Mutating a nanobody against Giardia Sm D3

The target is small nuclear ribonucleoprotein Sm D3 from Giardia intestinalis.

Target sequence: MTITAPIQLLFEAIDMCVSVETRTGSIYEGKLVSVEPTLSVTISNCTITHPTGQKETAQTVMLRGSEVRFVSVPNALVDSPVLKQGNRKI

Starting nanobody, numbered sequentially along the chain: EVQLLESGGGEVQPGGSLRLSCAASGFTGENIFSSWYRQAPGKQREWVSEILPLGNTHYAESVKGRFTISRDNAKNTLYLQMSSLRAEDTAVYYCAKFVITGGGRLSWHWGQGTLVTVKP

Folding the sequences together gives this model.
Amino acid sequence: MTITAPIQLLFEAIDMCVSVETRTGSIYEGKLVSVEPTLSVTISNCTITHPTGQKETAQTVMLRGSEVRFVSVPNALVDSPVLKQGNRKI
Amino acid sequence: EVQLLESGGGEVQPGGSLRLSCAASGFTGENIFSSWYRQAPGKQREWVSEILPLGNTHYAESVKGRFTISRDNAKNTLYLQMSSLRAEDTAVYYCAKFVITGGGRLSWHWGQGTLVTVKP
Repeated sequence: MTITAPIQLLFEAIDMCVSVETRTGSIYEGKLVSVEPTLSVTISNCTITHPTGQKETAQTVMLRGSEVRFVSVPNALVDSPVLKQGNRKI
Repeated sequence: EVQLLESGGGEVQPGGSLRLSCAASGFTGENIFSSWYRQAPGKQREWVSEILPLGNTHYAESVKGRFTISRDNAKNTLYLQMSSLRAEDTAVYYCAKFVITGGGRLSWHWGQGTLVTVKP
């Protein structure tokens, strides 16, 4: 399956800690477990901070790609050569 | 607010050509990865082509030599020139843009799609 380079960067973040902000303003922090081709993401050991400031936890959360405003990945990944070389088959 | 608007879809005969356009607004910054995707009825959305911020282009094997991605940065418009069209190219075509900003923030945006039908 061929994917665009920024999505490949998201796949490289699997097993790393990420932060996901949704379009409702909630922030999901935890370990990235999986990424679907539809850009749905699954996060484990998740701490959820809502726009009200209310916090909750979940063992596993799946977020649909359409609900995601952005994902923050570790800074080491932003220097990945994949962003300059283009996509690769997975 | 970010908006992507596709146009140029329609019906064509096998072997025909179409040019798709994607007008973008509300984007800021320079690390924008522009792509075309397509989704045939009953199938998953699949990647077709991309153009990197520096201009490098890539294509799915199924469209190489037949499709050309390009952009006009002054008009904030992405194009897909399709030629030698086949029935299997029938799909809704989506413009997608992926943005990487400071702090390792990755975001993505989809258009609403434009239908391409290649008559059997």

All structures and binding outcomes here are computed predictions, and none has been measured.

Step 1. What verdict would you give Phe98His + Ser107Met for binding the target?

Result: Very unfavourable; predicted binding drops sharply, and the starting design remains the running best. In the binder's CDR3 loop, Phe98 rests against target Thr4, Pro6 and Ile7, and Ser107 against target Phe70. The variant cannot be placed reliably on the target. A polar histidine may suit that largely nonpolar patch poorly, but either mutation could be responsible.

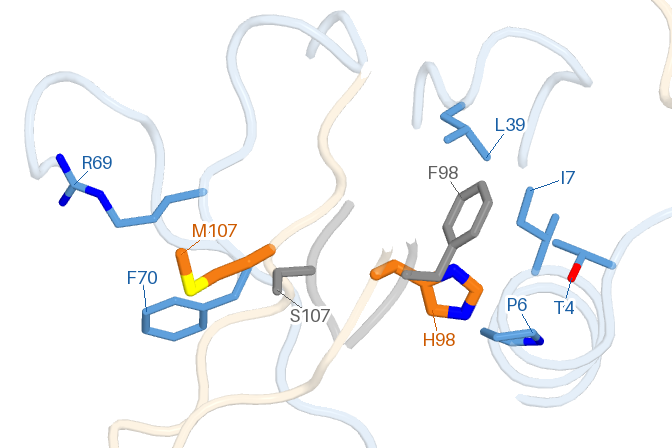
Phe98His + Ser107Met overlaid on the earlier pose near target Thr4, Pro6, Ile7 and Phe70, with old side chains gray, new ones orange and target residues blue. Here and below, any dashes link polar atoms that lie close in one sampled model; a bond that most other predictions lack is treated as absent in the text.

Step 2. Is the Gly102Arg + Leu106Ile variant a stronger binder than the running best, or a weaker one?

Result: A stronger binder, as modelled, and both CDR3 mutations are kept. Binder residue 106 retains target Leu10 and its backbone hydrogen bond with Val71, while exchanging Pro6 for Leu9 and Val73. Isoleucine favours extended backbones, which may suit pairing with this target strand. Binder Arg102 only grazes target Asn75 and Val78, where glycine had no steady contact, though it may share the credit.

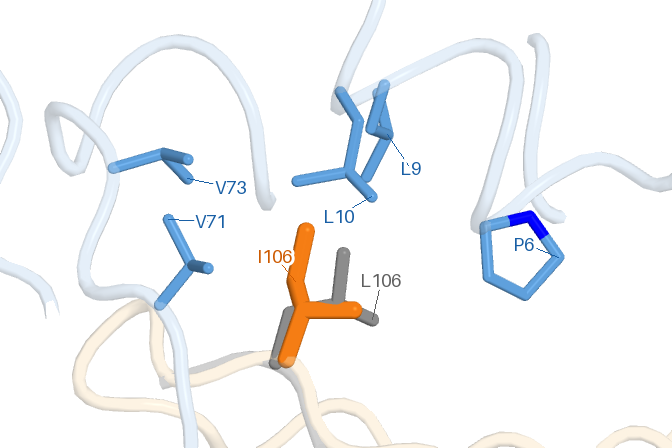
Leu106Ile among target Pro6, Leu9, Leu10, Val71 and Val73.

Step 3. Would His58Arg + Ile106Thr make the binder better?

Result: Probably not; it looks worse in the prediction and is dropped. Binder Thr106 still hydrogen-bonds to target Val71 but gives up Leu9, Leu10 and Val73, suggesting it is too small or polar for that patch. In CDR2, Arg58 replaces histidine's faint contacts with hydrogen bonds to the backbone of target Ile3 and Gly86. Meanwhile, binder Phe98 loses target Thr4 and Ile7.

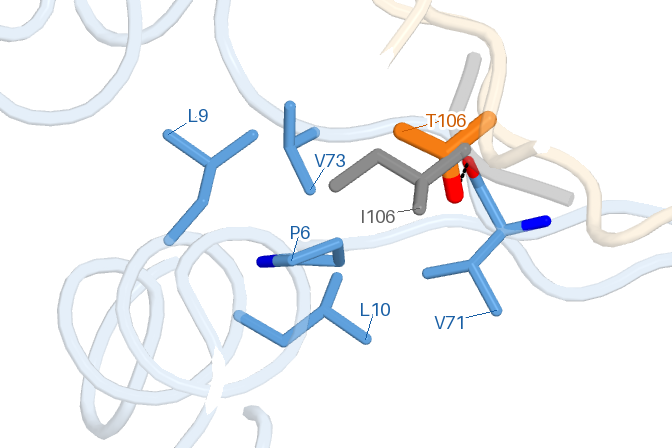
Ile106Thr beside target Leu9, Leu10, Val71 and Val73.

Step 4. How would you judge Phe98His + Ile100Val for binding?

Result: Very unfavourable; computed binding falls far, so the pair is discarded. Binder Phe98 reaches target Thr4, Pro6, Ile7 and Leu39, whereas histidine keeps only Pro6. Binder Glu50 also loses its hydrogen bond to target Thr4. Since valine preserves isoleucine's contacts with target Pro6 and Leu83, histidine is the likelier cause.

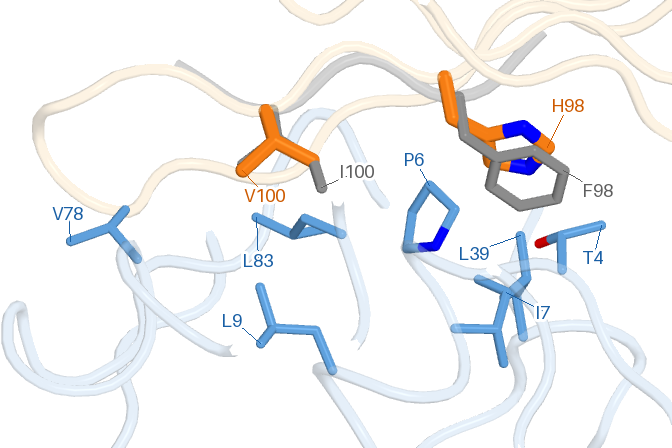
Phe98His + Ile100Val with target Thr4, Pro6, Ile7, Leu39 and Leu83.

Step 5. Which better describes Ser107Asp + Trp108Leu: stronger than the running best, or weaker?

Result: Much weaker, by prediction, and neither mutation is kept. Binder Trp108 lies against target Leu10, Leu39, Val68 and Val71 and hydrogen-bonds to the Gly65 backbone. The variant has no dependable pose to inspect. Leucine may underfill that site, and a charge at binder position 107 may be unwelcome beside target Phe70.

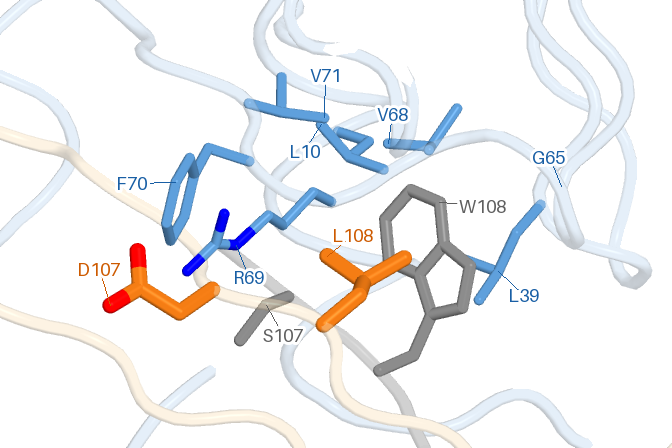
Ser107Asp + Trp108Leu with target Leu10, Leu39, Gly65, Val68, Phe70 and Val71.

Step 6. Would Leu54Glu + Ile100Val improve the binder?

Result: Probably, yes; predicted binding rises, and this becomes the running best. Binder Leu54 has no lasting contact, while Glu54 brushes target Lys84, perhaps adding some attraction between opposite charges. Binder Val100 meets target Pro6 and Leu83 just as isoleucine does. These small contact changes do not fully explain the gain.

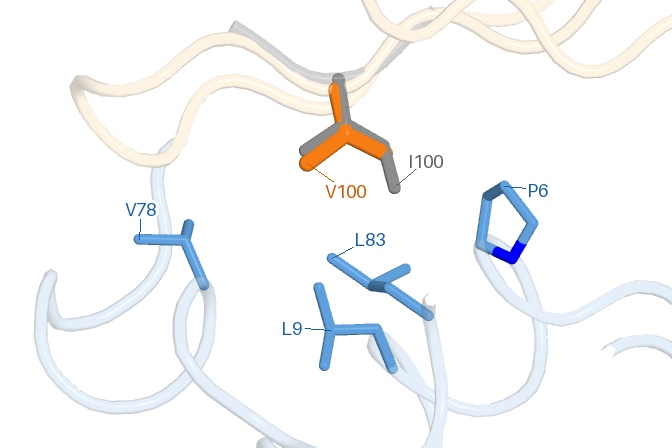
Ile100Val near target Pro6, Leu9, Val78 and Leu83.

Step 7. What is your verdict on Val100Trp?

Result: Unfavourable; modelled binding goes down, so valine stays. Tryptophan keeps target Leu83 and reaches Leu9 and Val78, but leaves Pro6, and binder Ile106 loses target Val73. The bulky ring may disturb the neighbouring fit by more than its new contacts repay.

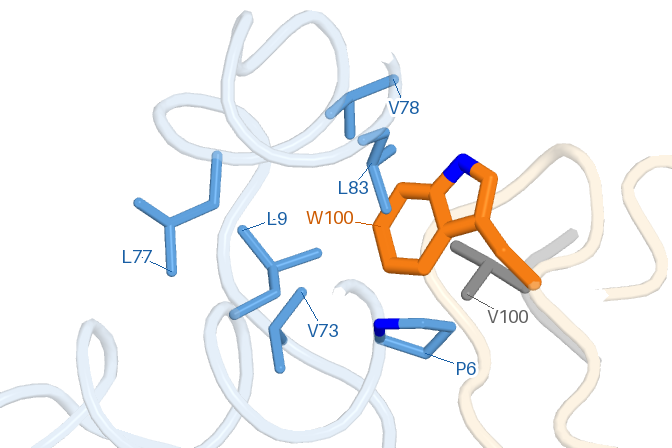
Val100Trp among target Pro6, Leu9, Val73, Val78 and Leu83.

Step 8. Does His58Phe + Val100Ile give a stronger binder or a weaker one?

Result: Neither; it is predicted to bind about equally, and the running best stands. Binder residue 58 shifts from target Asn87 to Gln85 and Gly86, while residue 100 stays against target Pro6 and Leu83. Both mutations could be neutral, or their effects could cancel.

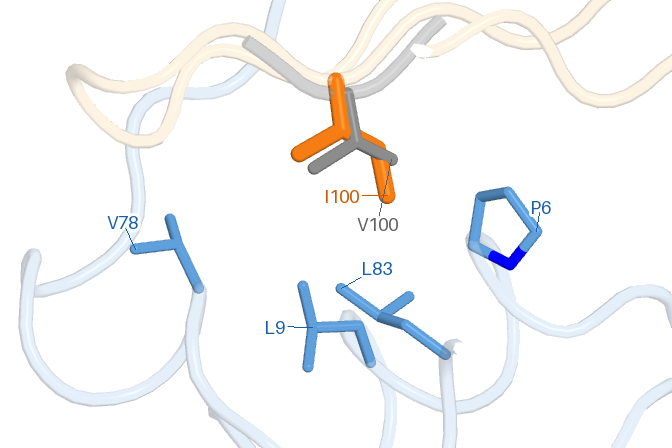
Val100Ile near target Pro6, Leu9, Val78 and Leu83.

Step 9. Would Phe33Ile + Gly104Ala make the binder better?

Result: Probably not; the prediction is far worse, and both are rejected. In CDR1, Ile33 keeps phenylalanine's contacts with target Pro6 and Leu83 and adds Ala5. Binder Ala104 retains the backbone hydrogen bond with target Val73 and now presses against Val73 and Asn75. Elsewhere, binder Glu50 loses target Asn87, and binder Phe98 loses target Thr4. The added methyl or the missing ring may shift the binder, but the contacts hardly explain so large a fall.

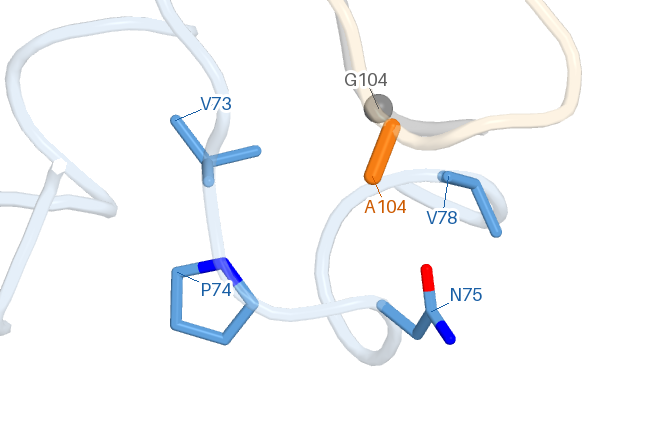
Gly104Ala beside target Val73, Pro74, Asn75 and Val78.

Step 10. What verdict would you give Trp108Phe?

Result: Unfavourable; expected binding goes down, and tryptophan stays. Phenylalanine holds target Leu39, Val68 and Val71 and gains a backbone hydrogen bond with Arg69, but loses Leu10 and the bond to Gly65. Its smaller ring lacks tryptophan's NH donor, a plausible reason for the decline. A new salt bridge from binder Arg105 to target Glu21 does not compensate.

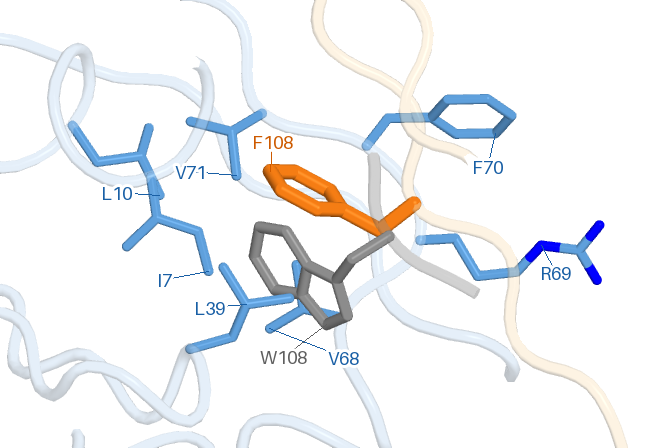
Trp108Phe with target Leu10, Leu39, Val68, Arg69 and Val71.

Step 11. Is His58Phe alone stronger than the running best, or weaker?

Result: Stronger, as computed, and it is carried forward. Binder residue 58 again trades target Asn87 for Gln85 and Gly86. Binder Phe33, Glu50 and Leu52 gain packing against target Ala5, Thr4 and Lys84 respectively, although Glu50 loses target Asn87. Replacing histidine may let this edge of the interface settle better. The step 8 variant differs only in having Ile100, so valine appears preferable there.

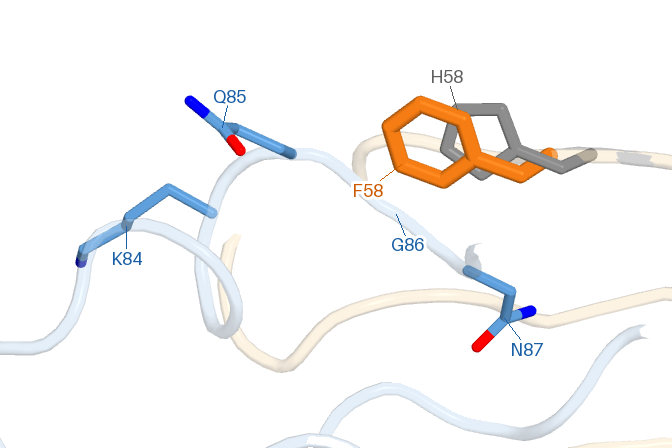
His58Phe beside target Lys84, Gln85, Gly86 and Asn87.

Step 12. Would Leu52Asn + Trp108Phe be an improvement?

Result: Probably not; modelled binding is worse, and the pair is set aside. Binder Asn52 loses leucine's contact with target Lys84, Phe108 again gives up target Leu10 and Gly65, and binder Ile106 slips off target Leu9 and Val73. Trp108Phe is already unfavourable alone, so the cost of Leu52Asn is unclear.

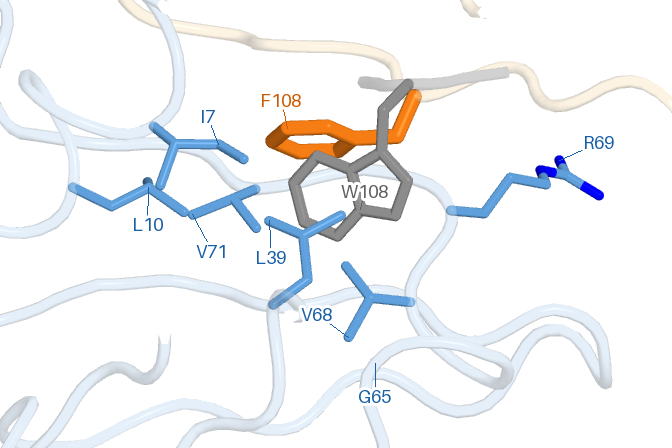
Trp108Phe with target Leu10, Leu39, Gly65, Val68 and Val71.

Step 13. How would you rate Glu54Asp + Phe98Tyr for binding the target?

Result: Unfavourable; predicted binding declines, and neither is adopted. The binder's shorter Asp54 no longer reaches target Lys84. Binder Tyr98 keeps target Thr4, Pro6 and Ile7 but loses Leu39. Its hydroxyl may be hard to accommodate in nonpolar surroundings, though the two mutations' effects cannot be separated.

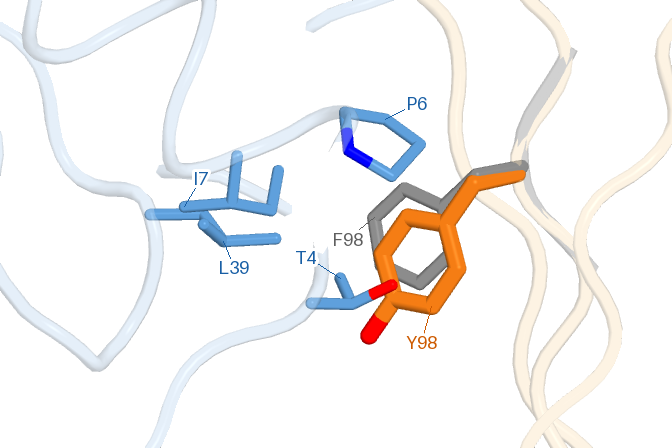
Phe98Tyr among target Thr4, Pro6, Ile7 and Leu39.

Step 14. Which better describes Phe33Arg + Arg105Tyr: a stronger binder or a weaker one?

Result: A far weaker one in the prediction, leaving the running best unchanged. Binder Phe33 covers target Ala5, Pro6 and Leu83, and binder Arg105 lies against target Phe70. No trustworthy binding arrangement emerges for the variant. Putting a charge on the nonpolar patch under residue 33 is a plausible cause, but Arg105Tyr may contribute.

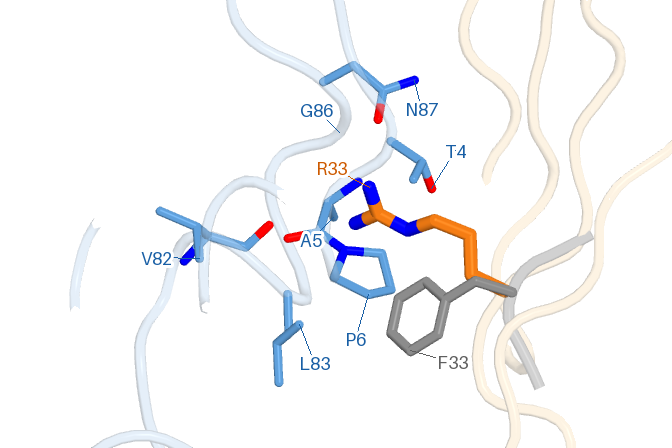
Phe33Arg overlaid on the earlier pose near target Ala5, Pro6 and Leu83.

Step 15. Would Trp108Phe make the binder better now that it carries Phe58?

Result: Probably not; computed binding is again worse, and Trp108 remains. This time phenylalanine keeps target Leu10 along with Leu39, Val68 and Val71, and its backbone hydrogen-bonds to target Arg23 and Arg69. Losing Leu10 therefore cannot be the whole explanation. The bond to target Gly65 is missing in every Phe108 variant, which points to tryptophan's NH, perhaps together with its size.

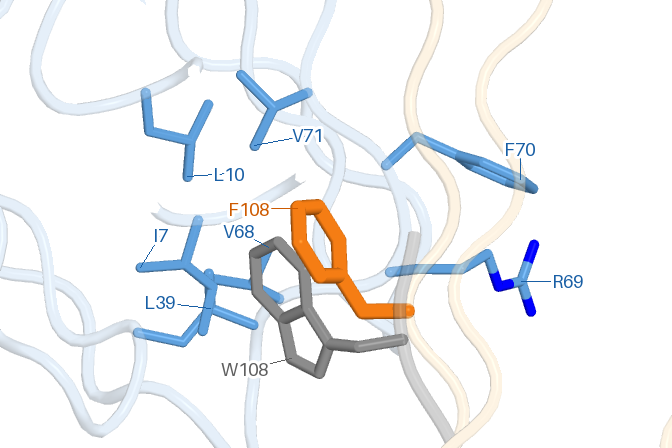
Trp108Phe among target Ile7, Leu10, Leu39, Val68, Arg69 and Val71.

Step 16. What verdict would you give Phe58Thr?

Result: Neutral; predicted binding is about flat, and Phe58 is retained. Threonine replaces packing against target Gln85 and Gly86 with a hydrogen bond to Asn87. This polar stretch of the target seems to accept either kind of contact, so an aromatic ring appears unnecessary.

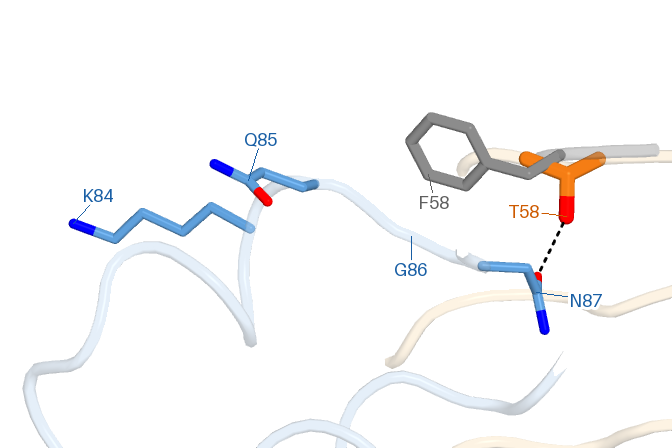
Phe58Thr beside target Lys84, Gln85, Gly86 and Asn87.

The best design overall comes from step 11 and carries Leu54Glu + His58Phe + Ile100Val + Gly102Arg + Leu106Ile. It is predicted to bind far better than the starting nanobody, with moderate confidence in the modelled interface.

Final sequence: EVQLLESGGGEVQPGGSLRLSCAASGFTGENIFSSWYRQAPGKQREWVSEILPEGNTFYAESVKGRFTISRDNAKNTLYLQMSSLRAEDTAVYYCAKFVVTRGGRISWHWGQGTLVTVKP

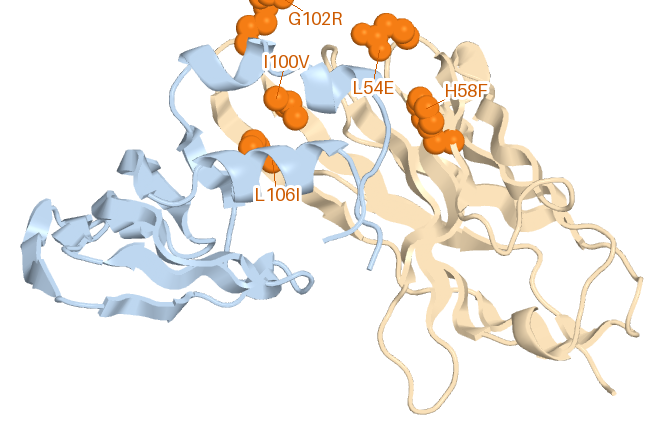
The whole final complex, with the target pale blue, the binder pale orange and the side chains that differ from the start as orange spheres.

What does this target want from a binder?

The predictions favour a CDR3 that pairs its backbone with target Val71 and Val73 and covers the nearby hydrophobic surface. On the binder, that means tryptophan at 108, able both to pack and to hydrogen-bond to target Gly65, and a compact valine at 100 against target Pro6 and Leu83. Paired mutations suggest, less firmly, isoleucine at binder position 106, glycine at 104, and phenylalanines at 33 and 98 around target Pro6.

The rim looks more tolerant. Phenylalanine and threonine serve about equally at binder position 58, and the binder's Glu54 and Arg102 accompany predicted gains while making only light contact.

The predictions argue against shrinking binder Trp108 or enlarging Val100 and, more tentatively, against polar or charged side chains at 33, 98 and 106. They also caution against judging a mutation by its new contacts alone, since several variants gain some and still fare worse.